Designing a minibinder against a DUF397 domain-containing protein

The starting design is a helical minibinder of 92 residues, modelled against a DUF397 domain-containing protein.

Target sequence: MHHPIPDGVHDEVRNGMPARELGRQDWHRPWSDDAGGACVEVKKLADGRVAVRQSTDPDGPALLFTPREMTSFLAGVKAGEADFLL

Starting binder sequence: MSEEEFEKLLASLLHTAIYGHMAKHGFSSYNLYLSIFAPHKLVKEMSPEKRRELAKEVLDYYENNPEILEYFSPKTRETFKRDIEKLRKKVS

Predicted starting complex, target first:
């Protein structure tokens, strides 16, 4: 479940917007122990959502995740649900 | 092209398709989200027959959803267009 953007917001942060519009600072690579393949970077937004971008295309589209979506993802990783990727 | 080159090309285009889909539609599922982190491992563990079938499905996706490439920067978009043609030649 994701949190919809409220009506009446004219300068909205939206899913798929150019990541450069979220600023160039505070992007982190928490999964960066190997630079091979598709490397993603994350940034926590002021409204609590998490933005994701490709490290190879920092001006490309940002994926936006609600706090609930990101919490569920991280909980699954901690529980070993993604260990098949290892 | 070698099998290793095919695996990397397919993994890159699979990642891009899933990423672009999520850029357009938002979060779709936990399993799709996981796939953008390890596409090469997923492809490498498939049989050669399954890789070829997946490649056809990936190409079909791009053919039916060409707009997803417009989400990426112009430089990246051109790279993906060339890679799509390489994949198409491999499986045609």
């Amino acid at each position: 479940m994701h949190h919809p953007i409220p009506d009446g917001v004219h300068d909205e942060v939206r899913n798929g917007m150019p990541a450069r519009e979220l600023g160039r600072q505070d992007w982190h690579r928490p999964w960066s122990d190997d630079a091979g393949g598709a490397c993603v970077e994350v940034k926590k937004l002021a409204d609590g959502r998490v933005a994701v971008r490709q490290s190879t295309d920092p001006d490309g589209p940002a994926l936006l995740f609600t706090p609930r979506e990101m919490t569920s993802f991280l909980a699954g990783v901690k529980a070993g649900e993604a260990d098949f990727l290892l | 092209m070698s099998e290793e080159e095919f695996e990397k090309l397919l993994a890159s285009l699979l990642h891009t398709a899933i990423y672009g889909h999520m850029a357009k539609h938002g979060f779709s599922s936990y399993n799709l989200y996981l796939s953008i982190f390890a596409p090469h491992k997923l492809v490498k563990e498939m049989s050669p027959e399954k890789r070829r079938e997946l490649a056809k499905e990936v190409l079909d996706y791009y053919e039916n959803n060409p707009e997803i490439l417009e989400y990426f920067s112009p430089k990246t978009r051109e790279t993906f267009k060339r890679d799509i043609e390489k994949l198409r030649k491999k499986v045609s």

The binder's first helix lies against the target's strands and loops, where binder Y19 hydrogen-bonds to the backbone of target V52, Q54 and P61. Its second helix covers a hydrophobic patch that includes target F65, F73 and L85. Further along, binder S73 and T76 hydrogen-bond to target D57. Nothing here is measured: the structures are predictions, and every effect on binding is a computational judgment of the modelled interface.

Each candidate adds mutations to the current lead, the best binder so far, and is compared with it.

1. What does H15L/K24T/Y33I do to the starting design? The candidate ranks worse. In the lead, H15 hydrogen-bonds to target Q54, Y33 rests against target F65 and F73, and K24 has no steady partner. The mutant cannot be placed reliably. Losing a hydrogen bond or an aromatic ring may be responsible, but the effects cannot be separated.

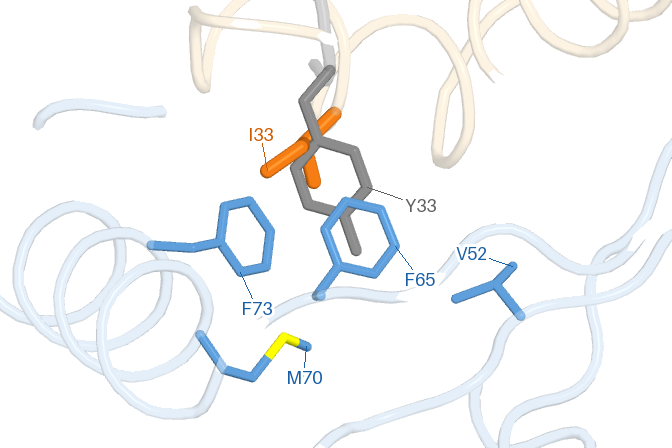
Binder Y33I is shown near target V52, F65, M70 and F73, with the old side chain gray, the new one orange and target residues blue. The close-ups each come from a single predicted structure, whose polar contacts are dashed; a bond that most other predictions lack is treated as absent in the text.

2. How does A23Q fare? It is predicted to bind far worse. Binder A23 sits against target P61 while its backbone hydrogen-bonds to target N15. Glutamine yields no trustworthy pose, which suggests that the helix lies too close here to accommodate a long polar side chain.

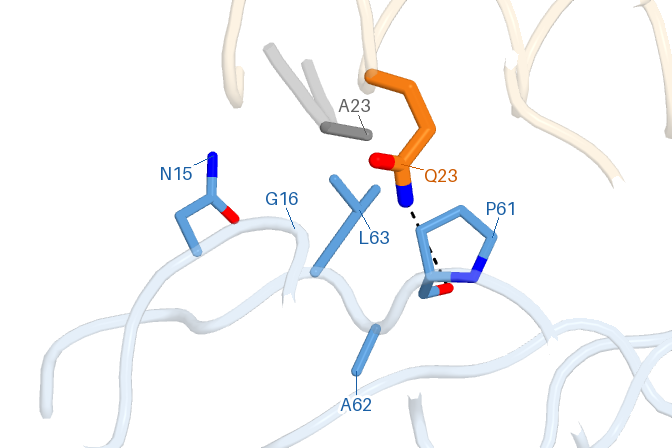
Binder A23Q is shown with target N15, G16, P61 and L63.

3. What follows from A23N/F37L/F72A? The modelled interface deteriorates, and the binder's placement becomes uncertain. Besides enlarging A23, this candidate removes the ring of F37 from target W31, V40 and F73, and that of F72 from target Q54 and P61. Crowding and lost packing could both contribute.

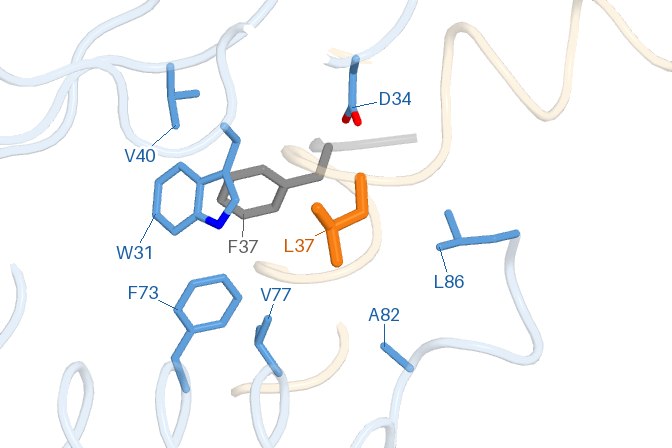
Binder F37L appears among target W31, V40, F73 and V77.

4. What about Y33F/F72E? This pair ranks far worse, with no dependable pose to inspect. Binder position 33 keeps a ring but loses its hydroxyl. Position 72 trades the ring that met target Q54 and P61 for a negative charge, which nearby target D57 may repel.

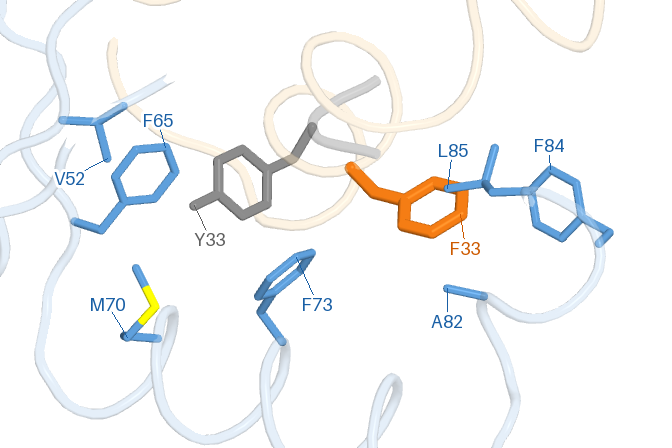
Binder Y33F, laid onto the earlier design's pose, is shown with target F65, M70, F73 and F84.

5. How does Y30E/F37Q compare? It is predicted to be damaging. Both original rings touch target F73, and binder F37 also reaches target W31 and V40. The mutant has no clear placement, plausibly because charged and polar groups are costly to bury against such a hydrophobic surface.

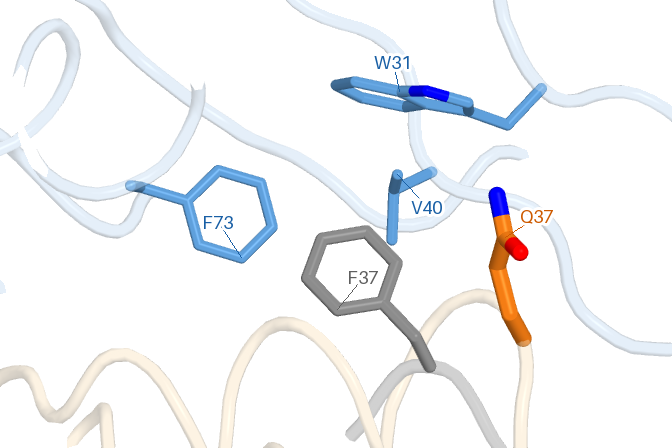
Binder F37Q is drawn beside target W31, V40 and F73.

6. What is the effect of Y71F? It is predicted to be tolerated, without displacing the lead. Either ring leans on target P61, so the hydroxyl seems dispensable. Elsewhere, binder Y19 loses its hydrogen bond to the backbone of target Q54, at no evident cost.

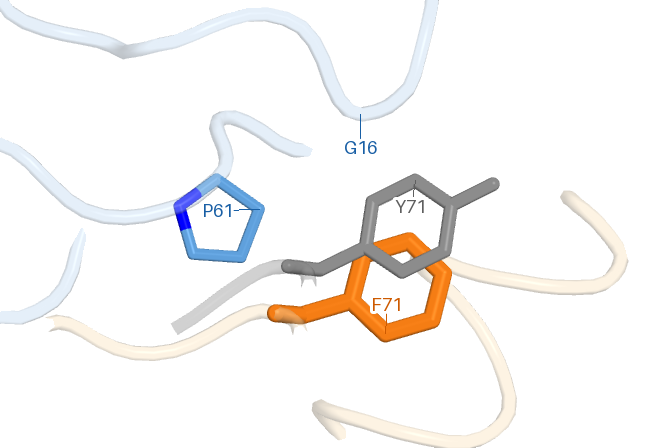
Binder Y71F is shown with target G16 and P61.

7. What does Y33F do alone? It ranks about the same, so the starting design remains the current lead. Phenylalanine meets target F65 and F73 just as tyrosine does. This points to F72E as the likely cause of the large drop in candidate 4.

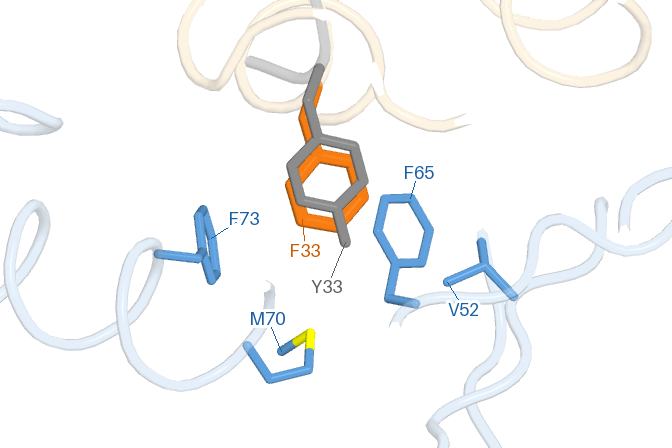
Binder Y33F appears with target V52, F65, M70 and F73.

8. What happens with F27P? The modelled interface improves, and this becomes the current lead. In the loop before the binder's second helix, phenylalanine touches target F65 and E69, whereas proline touches target N15 and F65. Binder S29 gains contact with target F73, while binder F37 leaves target W31. Proline's restricted backbone may help seat the following helix.

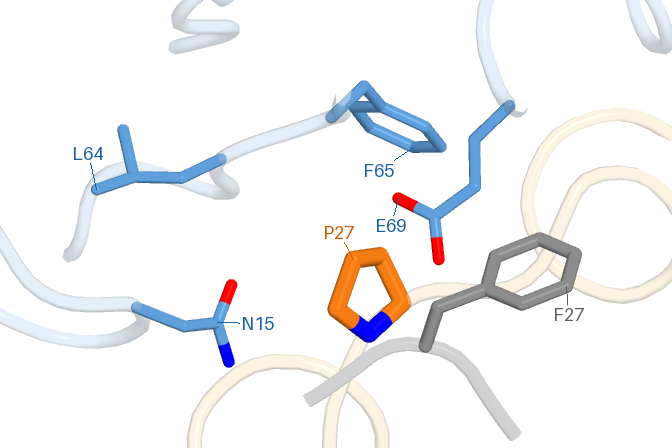
Binder F27P is shown near target N15, L64, F65 and E69.

9. Where does Y33M rank? It ranks better and is carried forward. In the proline-containing lead, Y33 lies against target F73, G76, V77 and A82 and hydrogen-bonds to the backbone there. Methionine gives up that bonding and nestles against target F73, G76, E81 and A82. A flexible nonpolar chain may follow this helical surface more easily than a rigid ring.

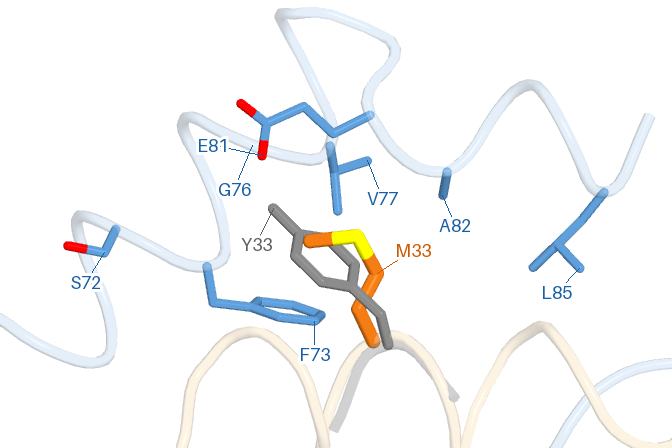
Binder Y33M is drawn with target F73, G76, V77, E81 and A82.

10. What comes of M22L/S73T? The candidate is predicted to bind worse. Binder L22 preserves methionine's contacts with target N15 and L63, and binder T73 keeps serine's hydrogen bonding to target D57 while adding packing against D57 and D59. These local contacts do not explain the decline. Elsewhere, binder I36 and F37 lose touch with target V40 and L85 respectively, which may matter.

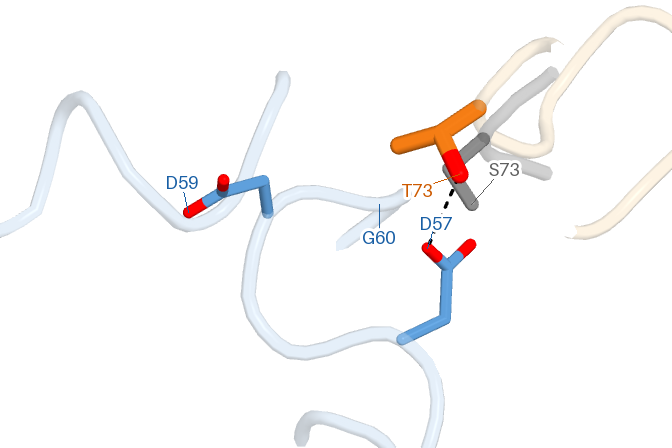
Binder S73T is shown beside target D57, D59 and G60.

11. How does Y19F/L32F/A38R turn out? It ranks worse. Binder F19 stays in place but lacks the hydroxyl that bonds to the backbone of target V52 and P61. Binder F32 adds target W31 and V52 to leucine's contacts, while R38 only grazes target L85, against which alanine sat. The lost hydrogen bonds are a plausible cause, though no mutation is isolated.

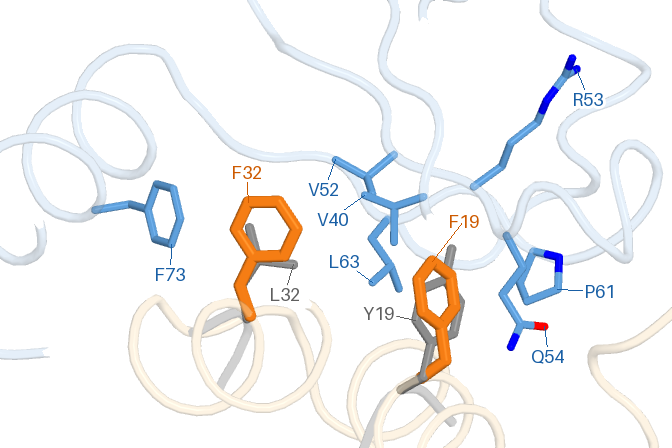
Binder Y19F and L32F appear with target V52, Q54, P61, L63 and F73.

12. What does P27F/L32I change? The ranking is essentially unchanged, and the lead stays. Binder P27 touches target F65, and L32 touches target F65 and F73, but neither replacement holds a steady contact. The pose shifts, bringing binder M22 onto target F65 and binder Y30 onto target F73 and G76, which may compensate.

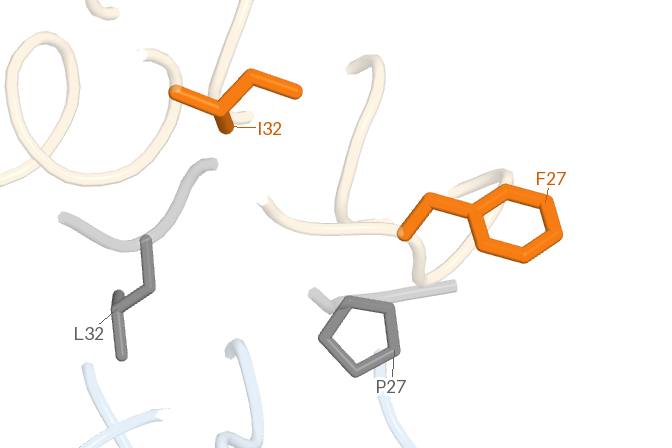
Binder P27F and L32I are shown with the old binder laid onto the new pose.

13. And P27F by itself? This reversal is predicted to be damaging. Phenylalanine reaches target E69 as well as F65, but the pose shifts: despite gains elsewhere, binder S29 leaves target S72 and F73, and binder L32 leaves target F65. The result agrees with candidate 8, while candidate 12 suggests that the cost depends on the residue at binder position 32.

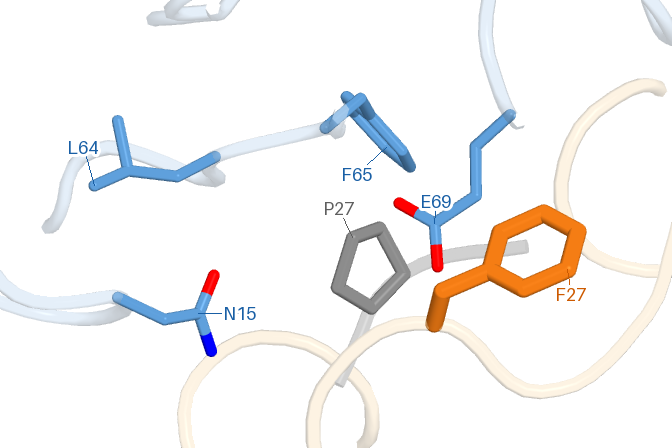
Binder P27F is drawn near target N15, L64, F65 and E69.

14. How does S35L/L42K perform? It is predicted to bind better and becomes the current lead. Binder S35 only brushes target A38, whereas leucine rests on target V40. Binder K42 meets target L85 more fully than leucine did, perhaps through its long hydrocarbon stem. Binder L34 also gains target L85, while binder K41 loses that contact and its hydrogen bond to the backbone of target L86. Either mutation could supply the benefit.

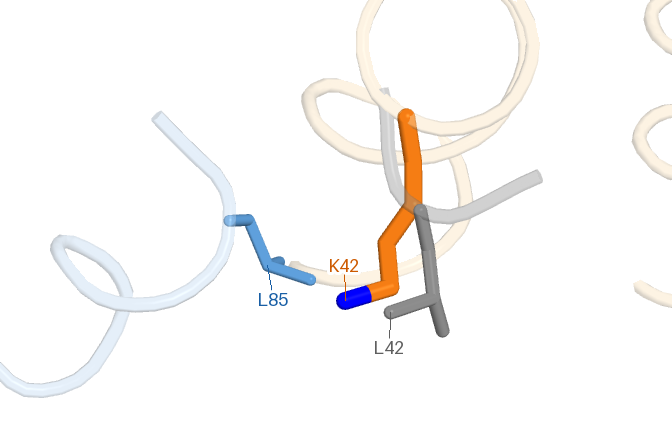
Binder L42K is shown with target L85.

15. What results from M33W/I36L/T76R? The modelled interface deteriorates. Binder W33 adds target G76 and L85 to methionine's contacts, and L36 keeps isoleucine's contacts with target W31 and F73. However, binder F37 loses target F73 and A82, possibly crowded out by tryptophan. Binder R76 still touches target D57 but lacks threonine's hydrogen bond, so pairing opposite charges does not guarantee a gain.

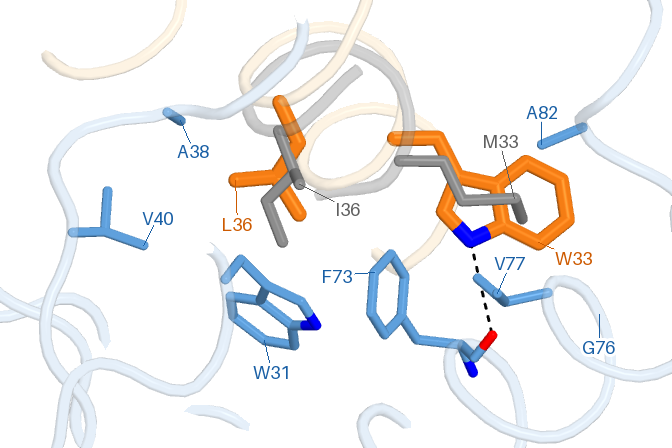
Binder M33W and I36L appear among target W31, F73, G76, V77 and A82.

16. What does K41Y/F72N/S73H do? It is predicted to be advantageous, and all three mutations are kept. Binder N72 exchanges phenylalanine's contact with target P61 for hydrogen bonds to target Q54 and D57. Binder H73 retains the backbone bond to target D57 but loses serine's side-chain bond, and Y41 meets target L86 as lysine did. A neutral hydrogen-bond donor at position 72 may suit this acidic site where glutamate would not, although the gain belongs to the whole set.

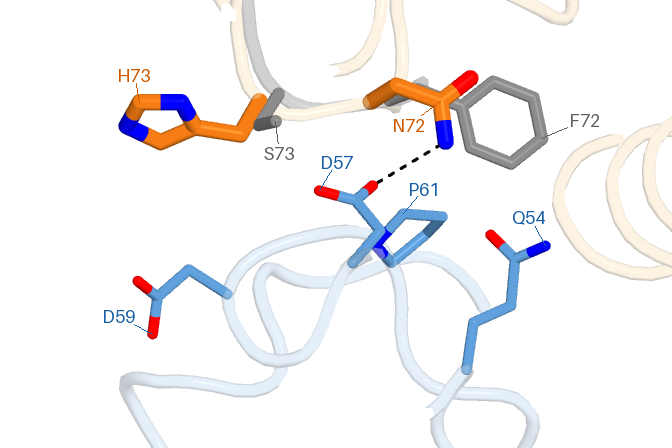
Binder F72N and S73H are shown with target Q54, D57, D59 and P61.

17. How does L32P/F80Q fare? It is predicted to bind far worse. Binder L32 lies against target F65, M70 and F73, and F80 skims target Q54 and T56; neither replacement keeps a steady contact. Binder S29 also loses its hold on target E69, S72 and F73. Here proline falls within a helix and may distort it, though F80Q could contribute too.

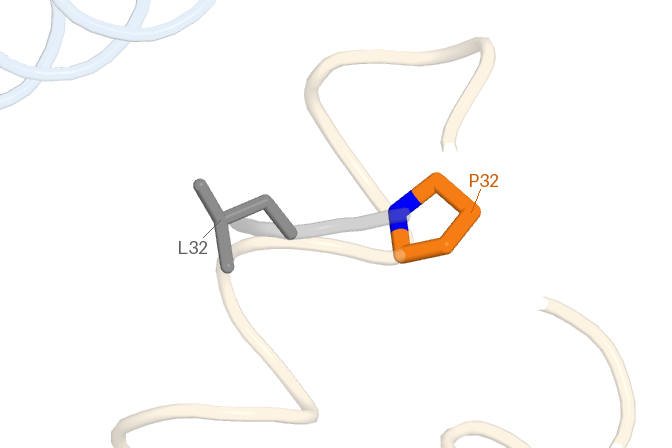
Binder L32P is shown with the old binder laid onto the new pose.

The best design overall is candidate 16, which carries F27P/Y33M/S35L/K41Y/L42K/F72N/S73H. It ranks far better than the start, and its interface is predicted with confidence.

Its sequence: MSEEEFEKLLASLLHTAIYGHMAKHGPSSYNLMLLIFAPHYKVKEMSPEKRRELAKEVLDYYENNPEILEYNHPKTRETFKRDIEKLRKKVS

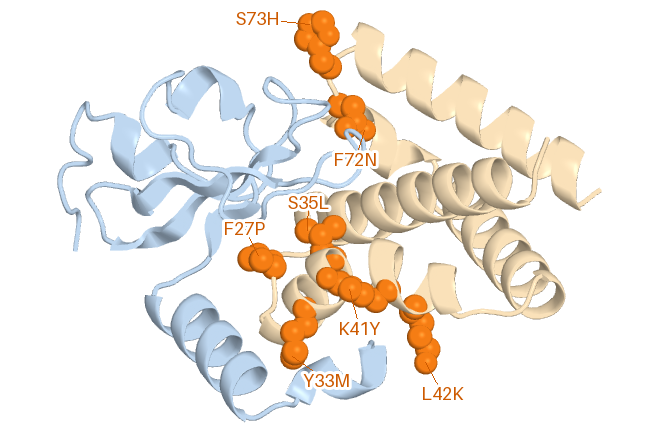
The whole final complex shows the target in pale blue and the binder in pale orange, with side chains that differ from the start as orange spheres.

On the binder's first helix, the predictions favor a tyrosine at 19, whose hydroxyl can reach the backbone of target V52 and P61, and a small alanine at 23 beside target N15 and P61. They favor proline in the loop at 27, followed by a hydrophobic face of L32, M33, I36 and F37 around target F73, with S29 hydrogen-bonding at its edge. Near target Q54 and D57, they favor neutral hydrogen-bonding groups, supplied by binder N72, T76 and the backbone at 73.

The predictions argue against a larger polar residue at binder position 23 and a negative charge at 72. On the evidence of combined mutations only, they also discourage removing the hydroxyl at 19, making the hydrophobic face polar, placing tryptophan at 33 or arginine at 76, and putting proline inside the second helix.